Mutating a nanobody against Importin-11-like

The target is Importin-11-like, from Chordata (the sequence may be a single domain of it).

Target sequence: MDFATASSVVLETLTKATSQDQTILKPAEQQLKQWETQPGFYSILVTIFSNHAISLNVRWLAVLYFKNGVDRYWRRTAPNMMIKESPGLIRRRAVTISEI

Starting nanobody (VHH), numbered sequentially rather than by an antibody scheme: QVQLQESGGGLVQAGGSLTLSCAVSGLSISTYFMGWFRQAPGKEREFVAAIGGFTGGTYYTDSVKGRFTISRDNAKNTVFLQMNSLKPEDTAVYYCAALTVVSLDNPFSPSLVDYWGQGTQVTVSS

In silico complex, binder last:
Amino acid sequence: MDFATASSVVLETLTKATSQDQTILKPAEQQLKQWETQPGFYSILVTIFSNHAISLNVRWLAVLYFKNGVDRYWRRTAPNMMIKESPGLIRRRAVTISEI
Amino acid sequence: QVQLQESGGGLVQAGGSLTLSCAVSGLSISTYFMGWFRQAPGKEREFVAAIGGFTGGTYYTDSVKGRFTISRDNAKNTVFLQMNSLKPEDTAVYYCAALTVVSLDNPFSPSLVDYWGQGTQVTVSS
Repeated sequence: MDFATASSVVLETLTKATSQDQTILKPAEQQLKQWETQPGFYSILVTIFSNHAISLNVRWLAVLYFKNGVDRYWRRTAPNMMIKESPGLIRRRAVTISEI
Repeated sequence: QVQLQESGGGLVQAGGSLTLSCAVSGLSISTYFMGWFRQAPGKEREFVAAIGGFTGGTYYTDSVKGRFTISRDNAKNTVFLQMNSLKPEDTAVYYCAALTVVSLDNPFSPSLVDYWGQGTQVTVSS
């Protein structure tokens, strides 16, 4: 399926997720959550929030899903060398590793 | 009870036109992706066209772009497929469908359909 079709489907779902009607909003949010781990979703979000012809509410929501997905999933695909334990001594070593 | 009832199928000559209708009860078409799928003899059911319930955005498989138009009347809770410039390859049983969710890889996969109609036969003679 092509990128243009997938982009249009995501735009529809984001628009539904700006609704004040919970019967529209909730299924749309569930769908968007399922897409957070799908290939291509984040590229589509970029095209949506970069398109000034799209309403500000929808573009803002696209930014939020992009940011939250990067924050949530970059840690899983970025270096696993980040400290997962905390006392201060371990934290000093982790800072050195993460600067690499 | 959700019911999707197709009508408007029939026999038509190549180059002709048909309008399919899908009268829906038990759900509001404004909150679903509504679509048309078709199944030719010996083939799997395939996506034809869909319309987004909220934005009214339309989606078409490549082979029907420019010839078919999906539309809706929310007040009558009815979906339409205008089929123009029909070809023998368009011969199939056409099914109305309702989808709550879609995928990004294959947005309108038959496996994602929540409700199917019974189908209406379209036959295009050469």

All structures and binding outcomes here are computed, not measured.

1. Changing Asp105 to Phe in the nanobody's CDR3 is predicted to make little difference. Neither version can be placed reliably on the target, so there are no contacts to interpret. The starting sequence remains the working design.

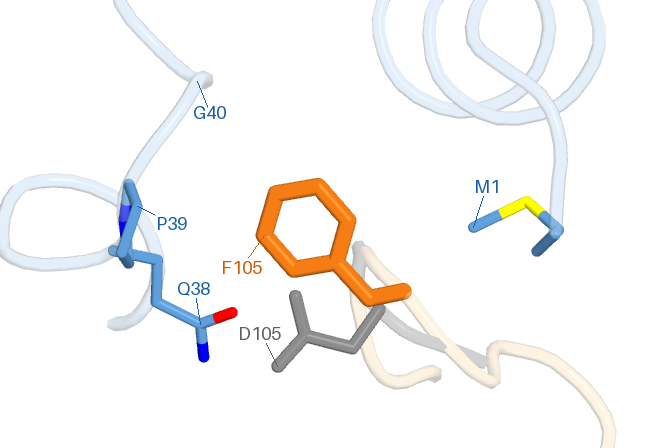
Asp105 to Phe, with the old side chain in gray, the new one in orange, and target Met1, Gln38, Pro39 and Gly40 in blue. These views use one predicted model apiece and draw its polar contacts as dashes; some don't hold up in repeat predictions, and the text doesn't count them.

2. Phe54 to Trp, in CDR2, is predicted to be harmful, and Phe54 stays. The binding mode is uncertain with either aromatic side chain, so the model cannot say why the larger ring does worse.

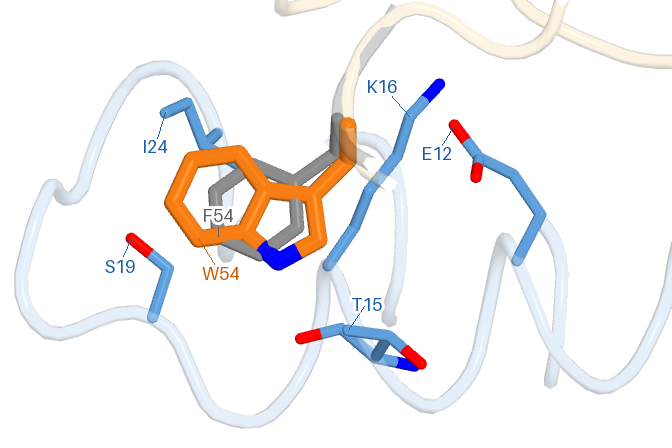
Phe54 to Trp, shown with target Glu12, Thr15, Lys16, Ser19 and Ile24.

3. Thr100 to Gln, in CDR3, is expected to enhance affinity and gives a new working design. The nanobody now has a credible position on the target, where Gln100 grazes target Pro27 and Gln31. The longer polar side chain may reach the surface more easily than threonine, but such light contact does not fully explain the gain.

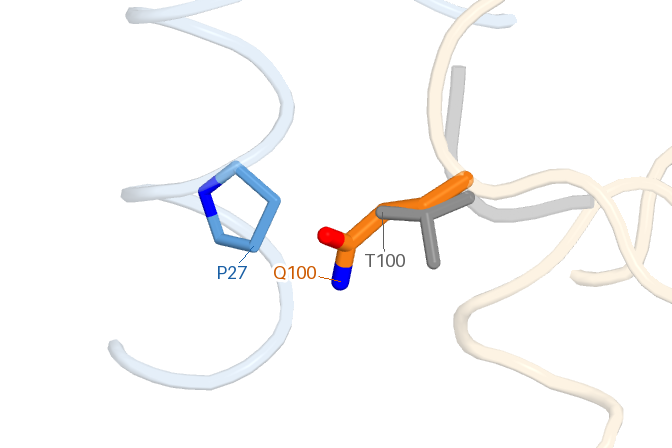
Thr100 to Gln, beside target Pro27.

4. With Phe33 to Met in CDR1, the design is predicted to bind far worse, so the mutation is dropped. Phe33 rests against Val9 and Glu12 on a target helix, whereas the methionine version has no dependable placement. Both side chains are hydrophobic, which suggests that this spot needs the flat, rigid shape of the phenyl ring as well.

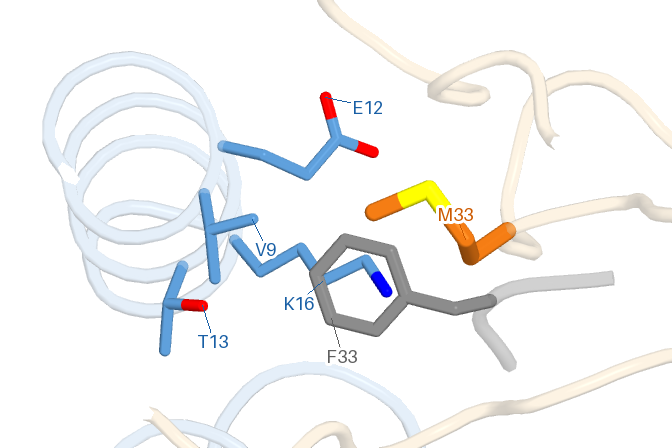
Phe33 to Met, with target Val9, Glu12, Thr13 and Lys16.

5. Val101 to Tyr, in CDR3, is predicted to be very helpful and joins the working design. Valine reaches only target Gln31, while tyrosine lies across Pro27, Gln30 and Gln31, probably because a broad ring can cover neighboring turns of the helix. Elsewhere, binder Tyr59 gains packing against target Thr5 and a hydrogen bond to Ser8, and the backbone of binder Leu104 bonds to target Gln38. Some of the benefit may therefore come from better seating of the whole nanobody.

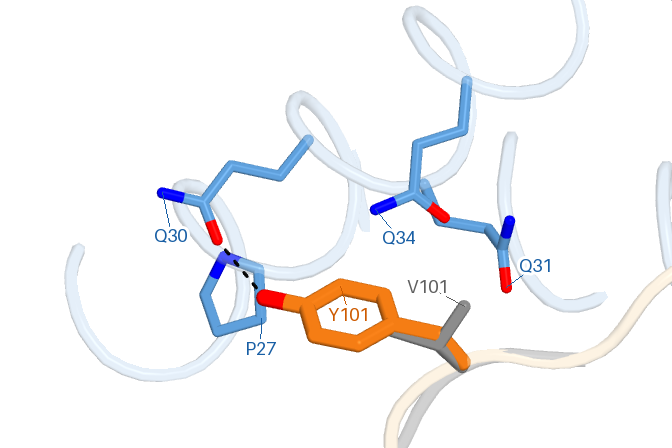
Val101 to Tyr, with target Pro27, Gln30, Gln31 and Gln34.

6. Asp105 to Phe, now made in the design carrying Gln100 and Tyr101, is predicted to be harmless but no real help. Aspartate only brushes target Met1, and phenylalanine settles against target Pro39 instead. Both are loop residues, and extra hydrophobic contact there seems to be worth little. Asp105 stays.

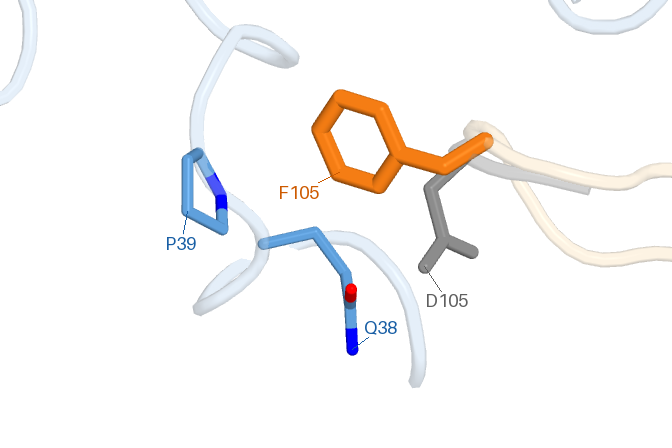
Asp105 to Phe, near target Gln38 and Pro39.

7. Ile29 to Val, in CDR1, is expected to reduce affinity and is not kept. Neither residue makes lasting contact with the target, so the contacts do not explain the result. One possibility is that the larger isoleucine helps hold CDR1 in shape.

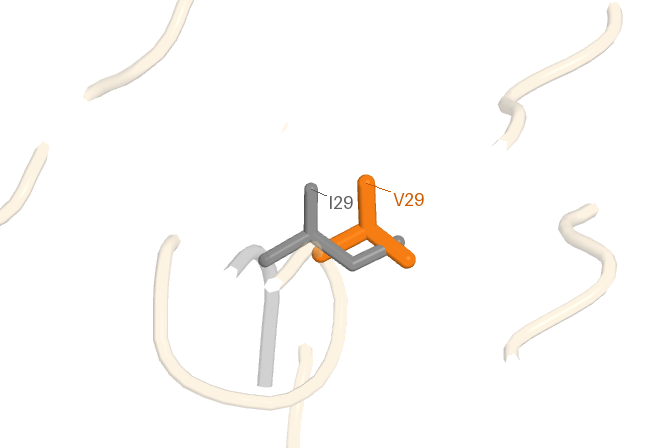
Ile29 to Val, with no target residue close enough to draw.

8. The design with Tyr101 to Thr is predicted to bind much worse, and tyrosine is retained. Threonine keeps the contact with target Gln31 but gives up Pro27 and Gln30, and the bond from the binder's Leu104 backbone to target Gln38 disappears. Threonine is short and branched like the original valine, so both probably lack the reach this position needs.

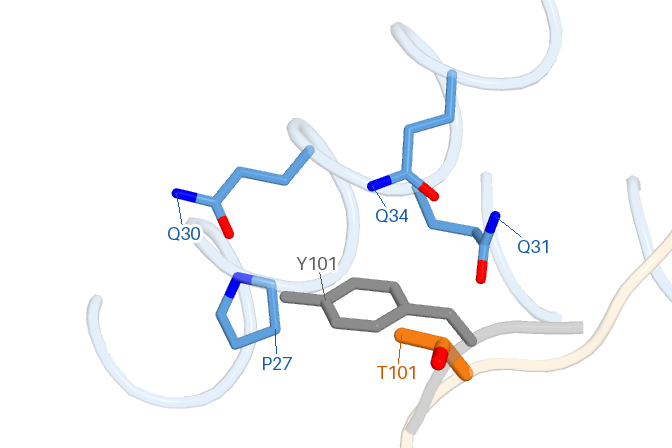
Tyr101 to Thr, with target Pro27, Gln30, Gln31 and Gln34.

9. Gly52 to Ala and Gly57 to Ser, made together in CDR2, are predicted to be helpful, and both enter the working design. Ala52 sits against target Glu12, which glycine only skimmed, and Ser57 lightly meets target Ser8, where Gly57 had no stable contact. Replacing glycines may fill space and stiffen the loop, but neither mutation can be credited alone. The Leu104 backbone bond to target Gln38 is lost here too, so it appears dispensable.

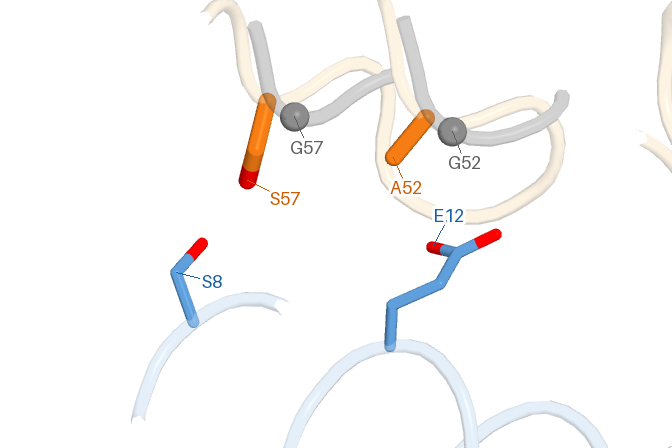
Gly52 to Ala and Gly57 to Ser, with target Ser8 and Glu12.

10. Val102 to Gly, in CDR3, is expected to reduce affinity, so valine stays. Val102 nestles against target Val9 and Trp35 while its backbone hydrogen-bonds to Gln31 and Trp35. Glycine keeps only faint contact with Val9 and Trp35, suggesting that the side chain both covers this hydrophobic patch and positions the backbone. Binder Tyr59 also loses target Val9, and Tyr101 loses Gln30. New contacts, including bonds from the Gln100 backbone to target Lys16 and from Tyr101 to the target's Pro27 backbone, apparently do not compensate.

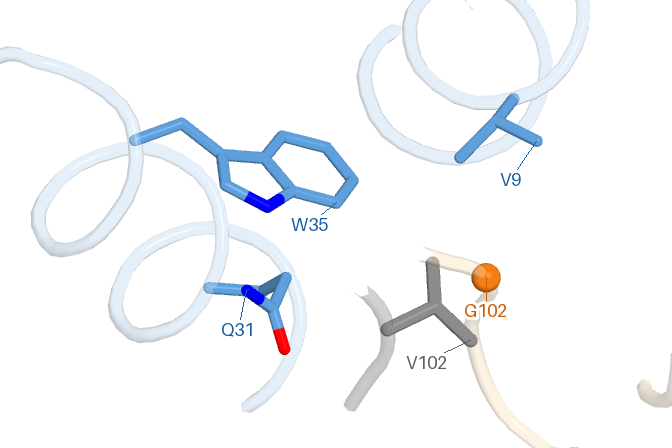
Val102 to Gly, with target Val9, Gln31 and Trp35.

11. Gly53 to Asn, in CDR2, is predicted to be harmful and is left out. The Gly53 backbone hydrogen-bonds to target Glu12, but asparagine makes only glancing contact there, and the backbone bond from binder Thr31 to target Lys16 also goes. Glycine probably permits a close turn around the Glu12 carboxylate that a side chain disturbs.

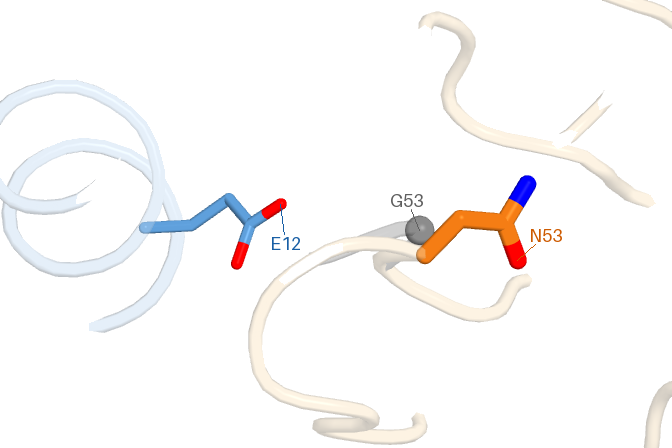
Gly53 to Asn, beside target Glu12.

12. Combining Tyr101 to His with Leu104 to Asn in CDR3 gives a design predicted to bind far worse, and neither is kept. In the working design, Tyr101 covers target Pro27, Gln30 and Gln31 and hydrogen-bonds to Gln30, while Leu104 fits against target Ala6, Trp35 and Phe41. The double mutant cannot be placed with any certainty. A polar amide should suit that hydrophobic patch poorly, and histidine offers a smaller ring, but their effects cannot be separated.

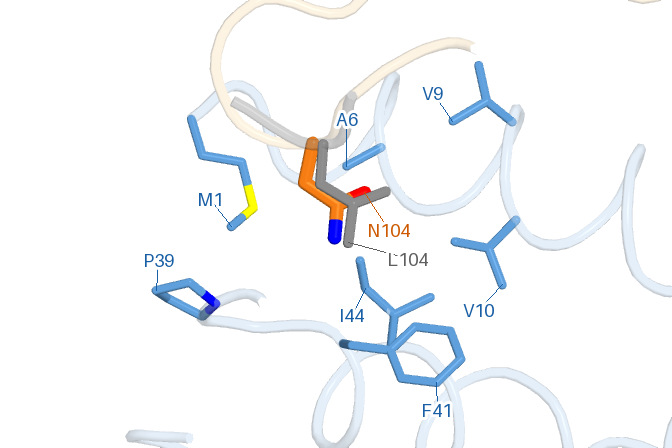
Leu104 to Asn, overlaid on the earlier design's pose, with target residues including Ala6, Val9, Val10, Phe41 and Ile44.

13. Tyr59 to Leu, in CDR2, is expected to reduce affinity sharply, so Tyr59 remains. Tyrosine lies along target Thr5, Ser8 and Val9 and hydrogen-bonds to Ser8, whereas leucine keeps only the packing with Thr5 and Ser8. In CDR3, Tyr101 lets go of target Gln30 and the Val102 backbone loses its bond to Trp35. Although binder Thr55 and Pro107 pick up target Leu11 and Val9 respectively, the pattern suggests a less favorable seating overall.

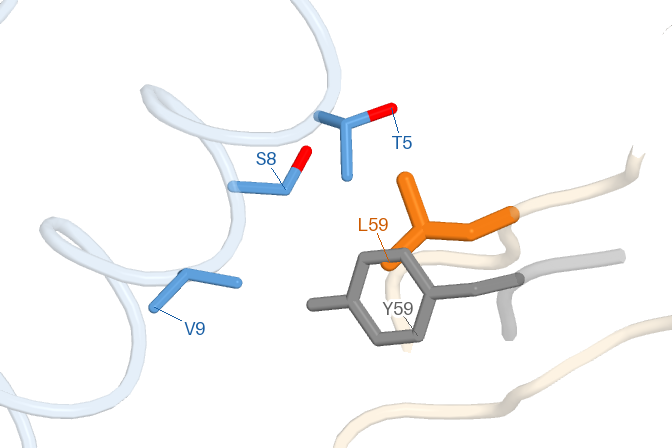
Tyr59 to Leu, with target Thr5, Ser8 and Val9.

14. Tyr101 to Phe is predicted to be harmless, with no gain, and the working design keeps tyrosine. Phenylalanine covers the same target residues, Pro27, Gln30 and Gln31, without the hydrogen bond to Gln30. Taken with the valine and threonine results, this points to the ring as the useful part, with the hydroxyl adding little.

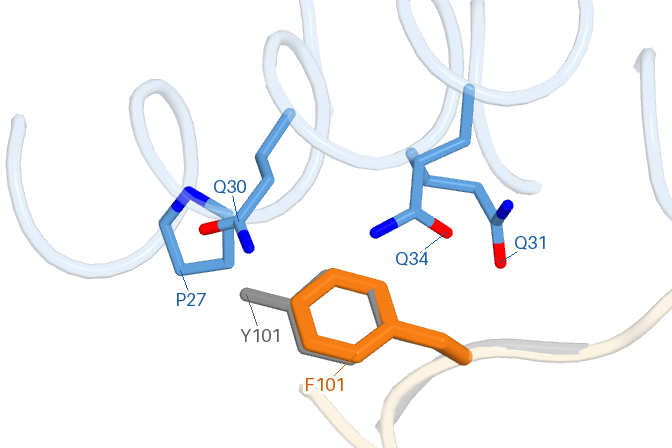
Tyr101 to Phe, with target Pro27, Gln30, Gln31 and Gln34.

15. With Tyr59 to Glu, the nanobody is predicted to bind worse, and the mutation is dropped. Glutamate hydrogen-bonds to target Thr5 and Ser8 and stays against Thr5, but the packing with Ser8 and Val9 is gone. Binder Leu104 gains contact with target Val10. Those polar bonds may be why the penalty is milder than with leucine, though neither replacement reaches Val9 as tyrosine does.

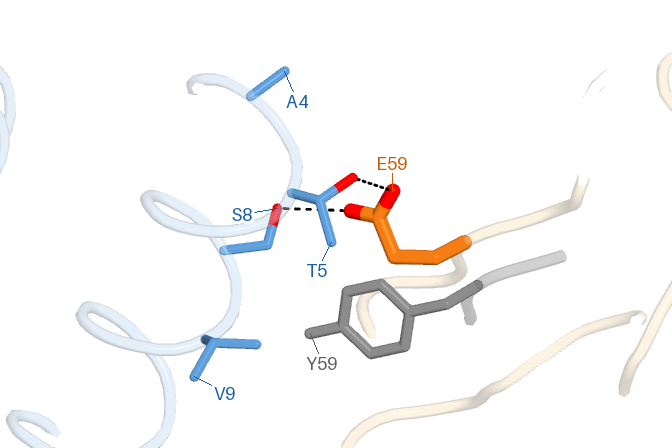
Tyr59 to Glu, with target Ala4, Thr5, Ser8 and Val9.

16. Leu104 to Phe is predicted to be very harmful, so leucine stays. The ring keeps target Ala6, Trp35 and Phe41 and adds Val10, Gln38 and Ile44. However, binder Tyr101 loses its packing and hydrogen bond with target Gln30, and the Val102 backbone loses its bond to Trp35. The bulkier residue probably makes room for itself by displacing the rest of CDR3, so touching more of the target need not mean a better fit.

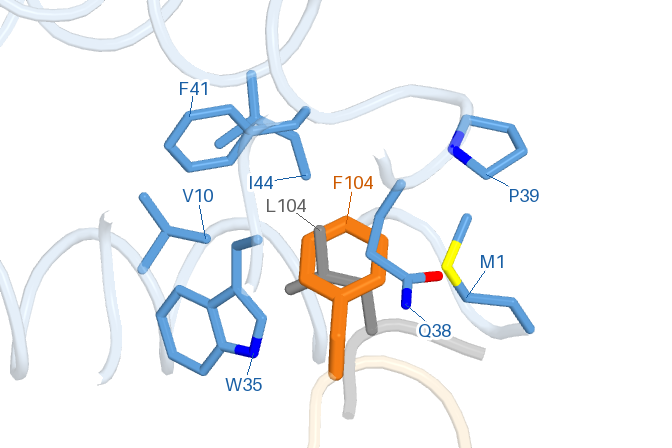
Leu104 to Phe, with target residues including Val10, Trp35, Gln38, Phe41 and Ile44.

17. Phe33 to Tyr is expected to reduce affinity and is not adopted. The ring still meets target Val9 and Glu12, but the backbone of binder Gly53 no longer bonds to Glu12. The added hydroxyl may crowd or redirect the carboxylate that CDR2 holds.

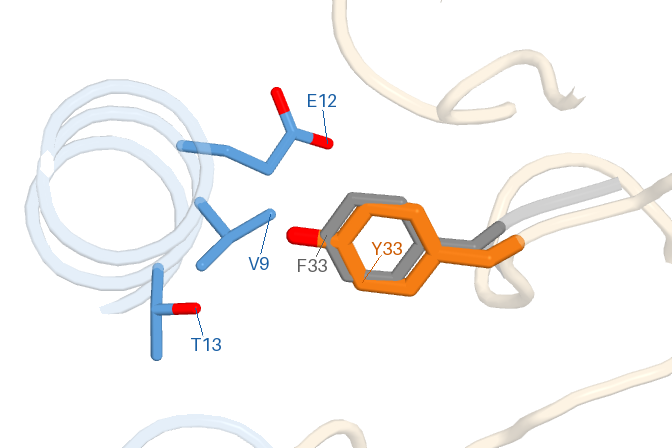
Phe33 to Tyr, with target Val9, Glu12 and Thr13.

18. Phe33 to His gives a design predicted to bind far worse, and Phe33 is retained. Histidine contacts target Glu12 and hydrogen-bonds to it, but leaves Val9. The binder loses backbone bonds from Gly53 and Phe54 to Glu12 and from Thr31 to Lys16, while gaining bonds from Tyr59 to Glu12 and from the Leu104 backbone to Gln38. A polar ring here seems to compete with the CDR2 backbone for Glu12 while sacrificing hydrophobic contact.

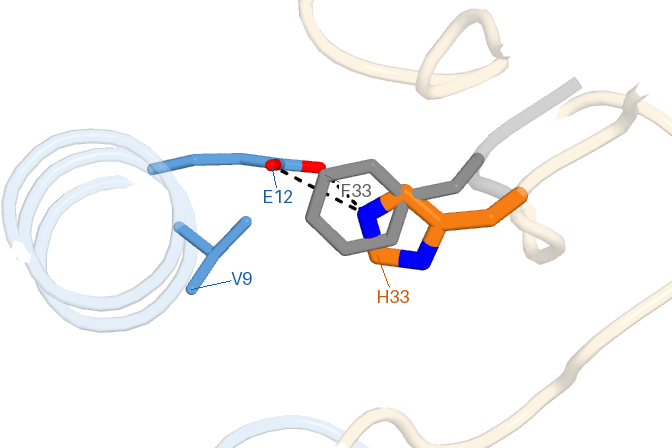
Phe33 to His, with target Val9 and Glu12.

The best design overall is design 9, which carries Gly52 to Ala, Gly57 to Ser, Thr100 to Gln and Val101 to Tyr. It is predicted to bind far better than the starting nanobody, and its interface is modelled with confidence.

Final sequence: QVQLQESGGGLVQAGGSLTLSCAVSGLSISTYFMGWFRQAPGKEREFVAAIAGFTGSTYYTDSVKGRFTISRDNAKNTVFLQMNSLKPEDTAVYYCAALQYVSLDNPFSPSLVDYWGQGTQVTVSS

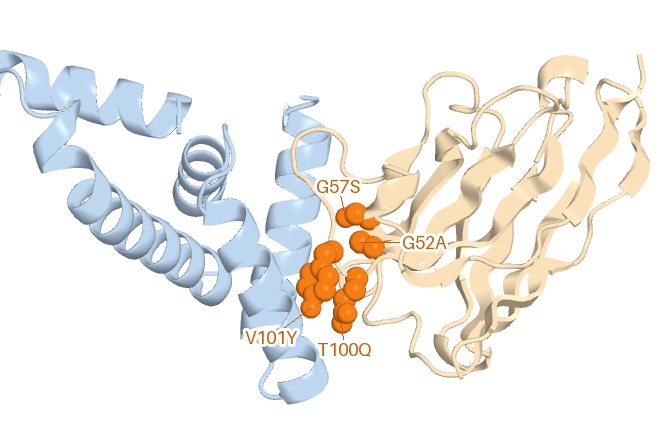
The whole final complex, with the target in pale blue, the binder in pale orange and the side chains that differ from the start as orange spheres.

The predictions favor a binder that holds target Glu12 with the CDR2 backbone. Binder Gly53, Phe54 and Thr55 all bond to it this way, helped by the Thr55 side chain, while Ala52 and Phe33 rest against it. Nearby, the backbone of binder Thr31 bonds to target Lys16, and Phe54 covers target Thr15, Lys16 and Ile24. Among the residues tried, this region prefers glycine at 53, a plain phenyl ring at 33, and Ala52 with Ser57 as a pair. Binder position 59 does best with tyrosine, which combines packing along the helix with a bond to target Ser8.

In CDR3, the predictions favor glutamine at 100 next to target Pro27, and tyrosine or phenylalanine at 101 across Pro27, Gln30 and Gln31. The hydrophobic surface around target Trp35 suits modest aliphatic side chains, with valine at 102 and leucine at 104.

The predictions argue against short side chains at binder position 101, glycine at 102, a bulky ring at 104, flexible or polar replacements for Phe33, and shortening Ile29. An added contact is generally a poor trade when it costs the backbone hydrogen bonds to target Glu12 or Trp35.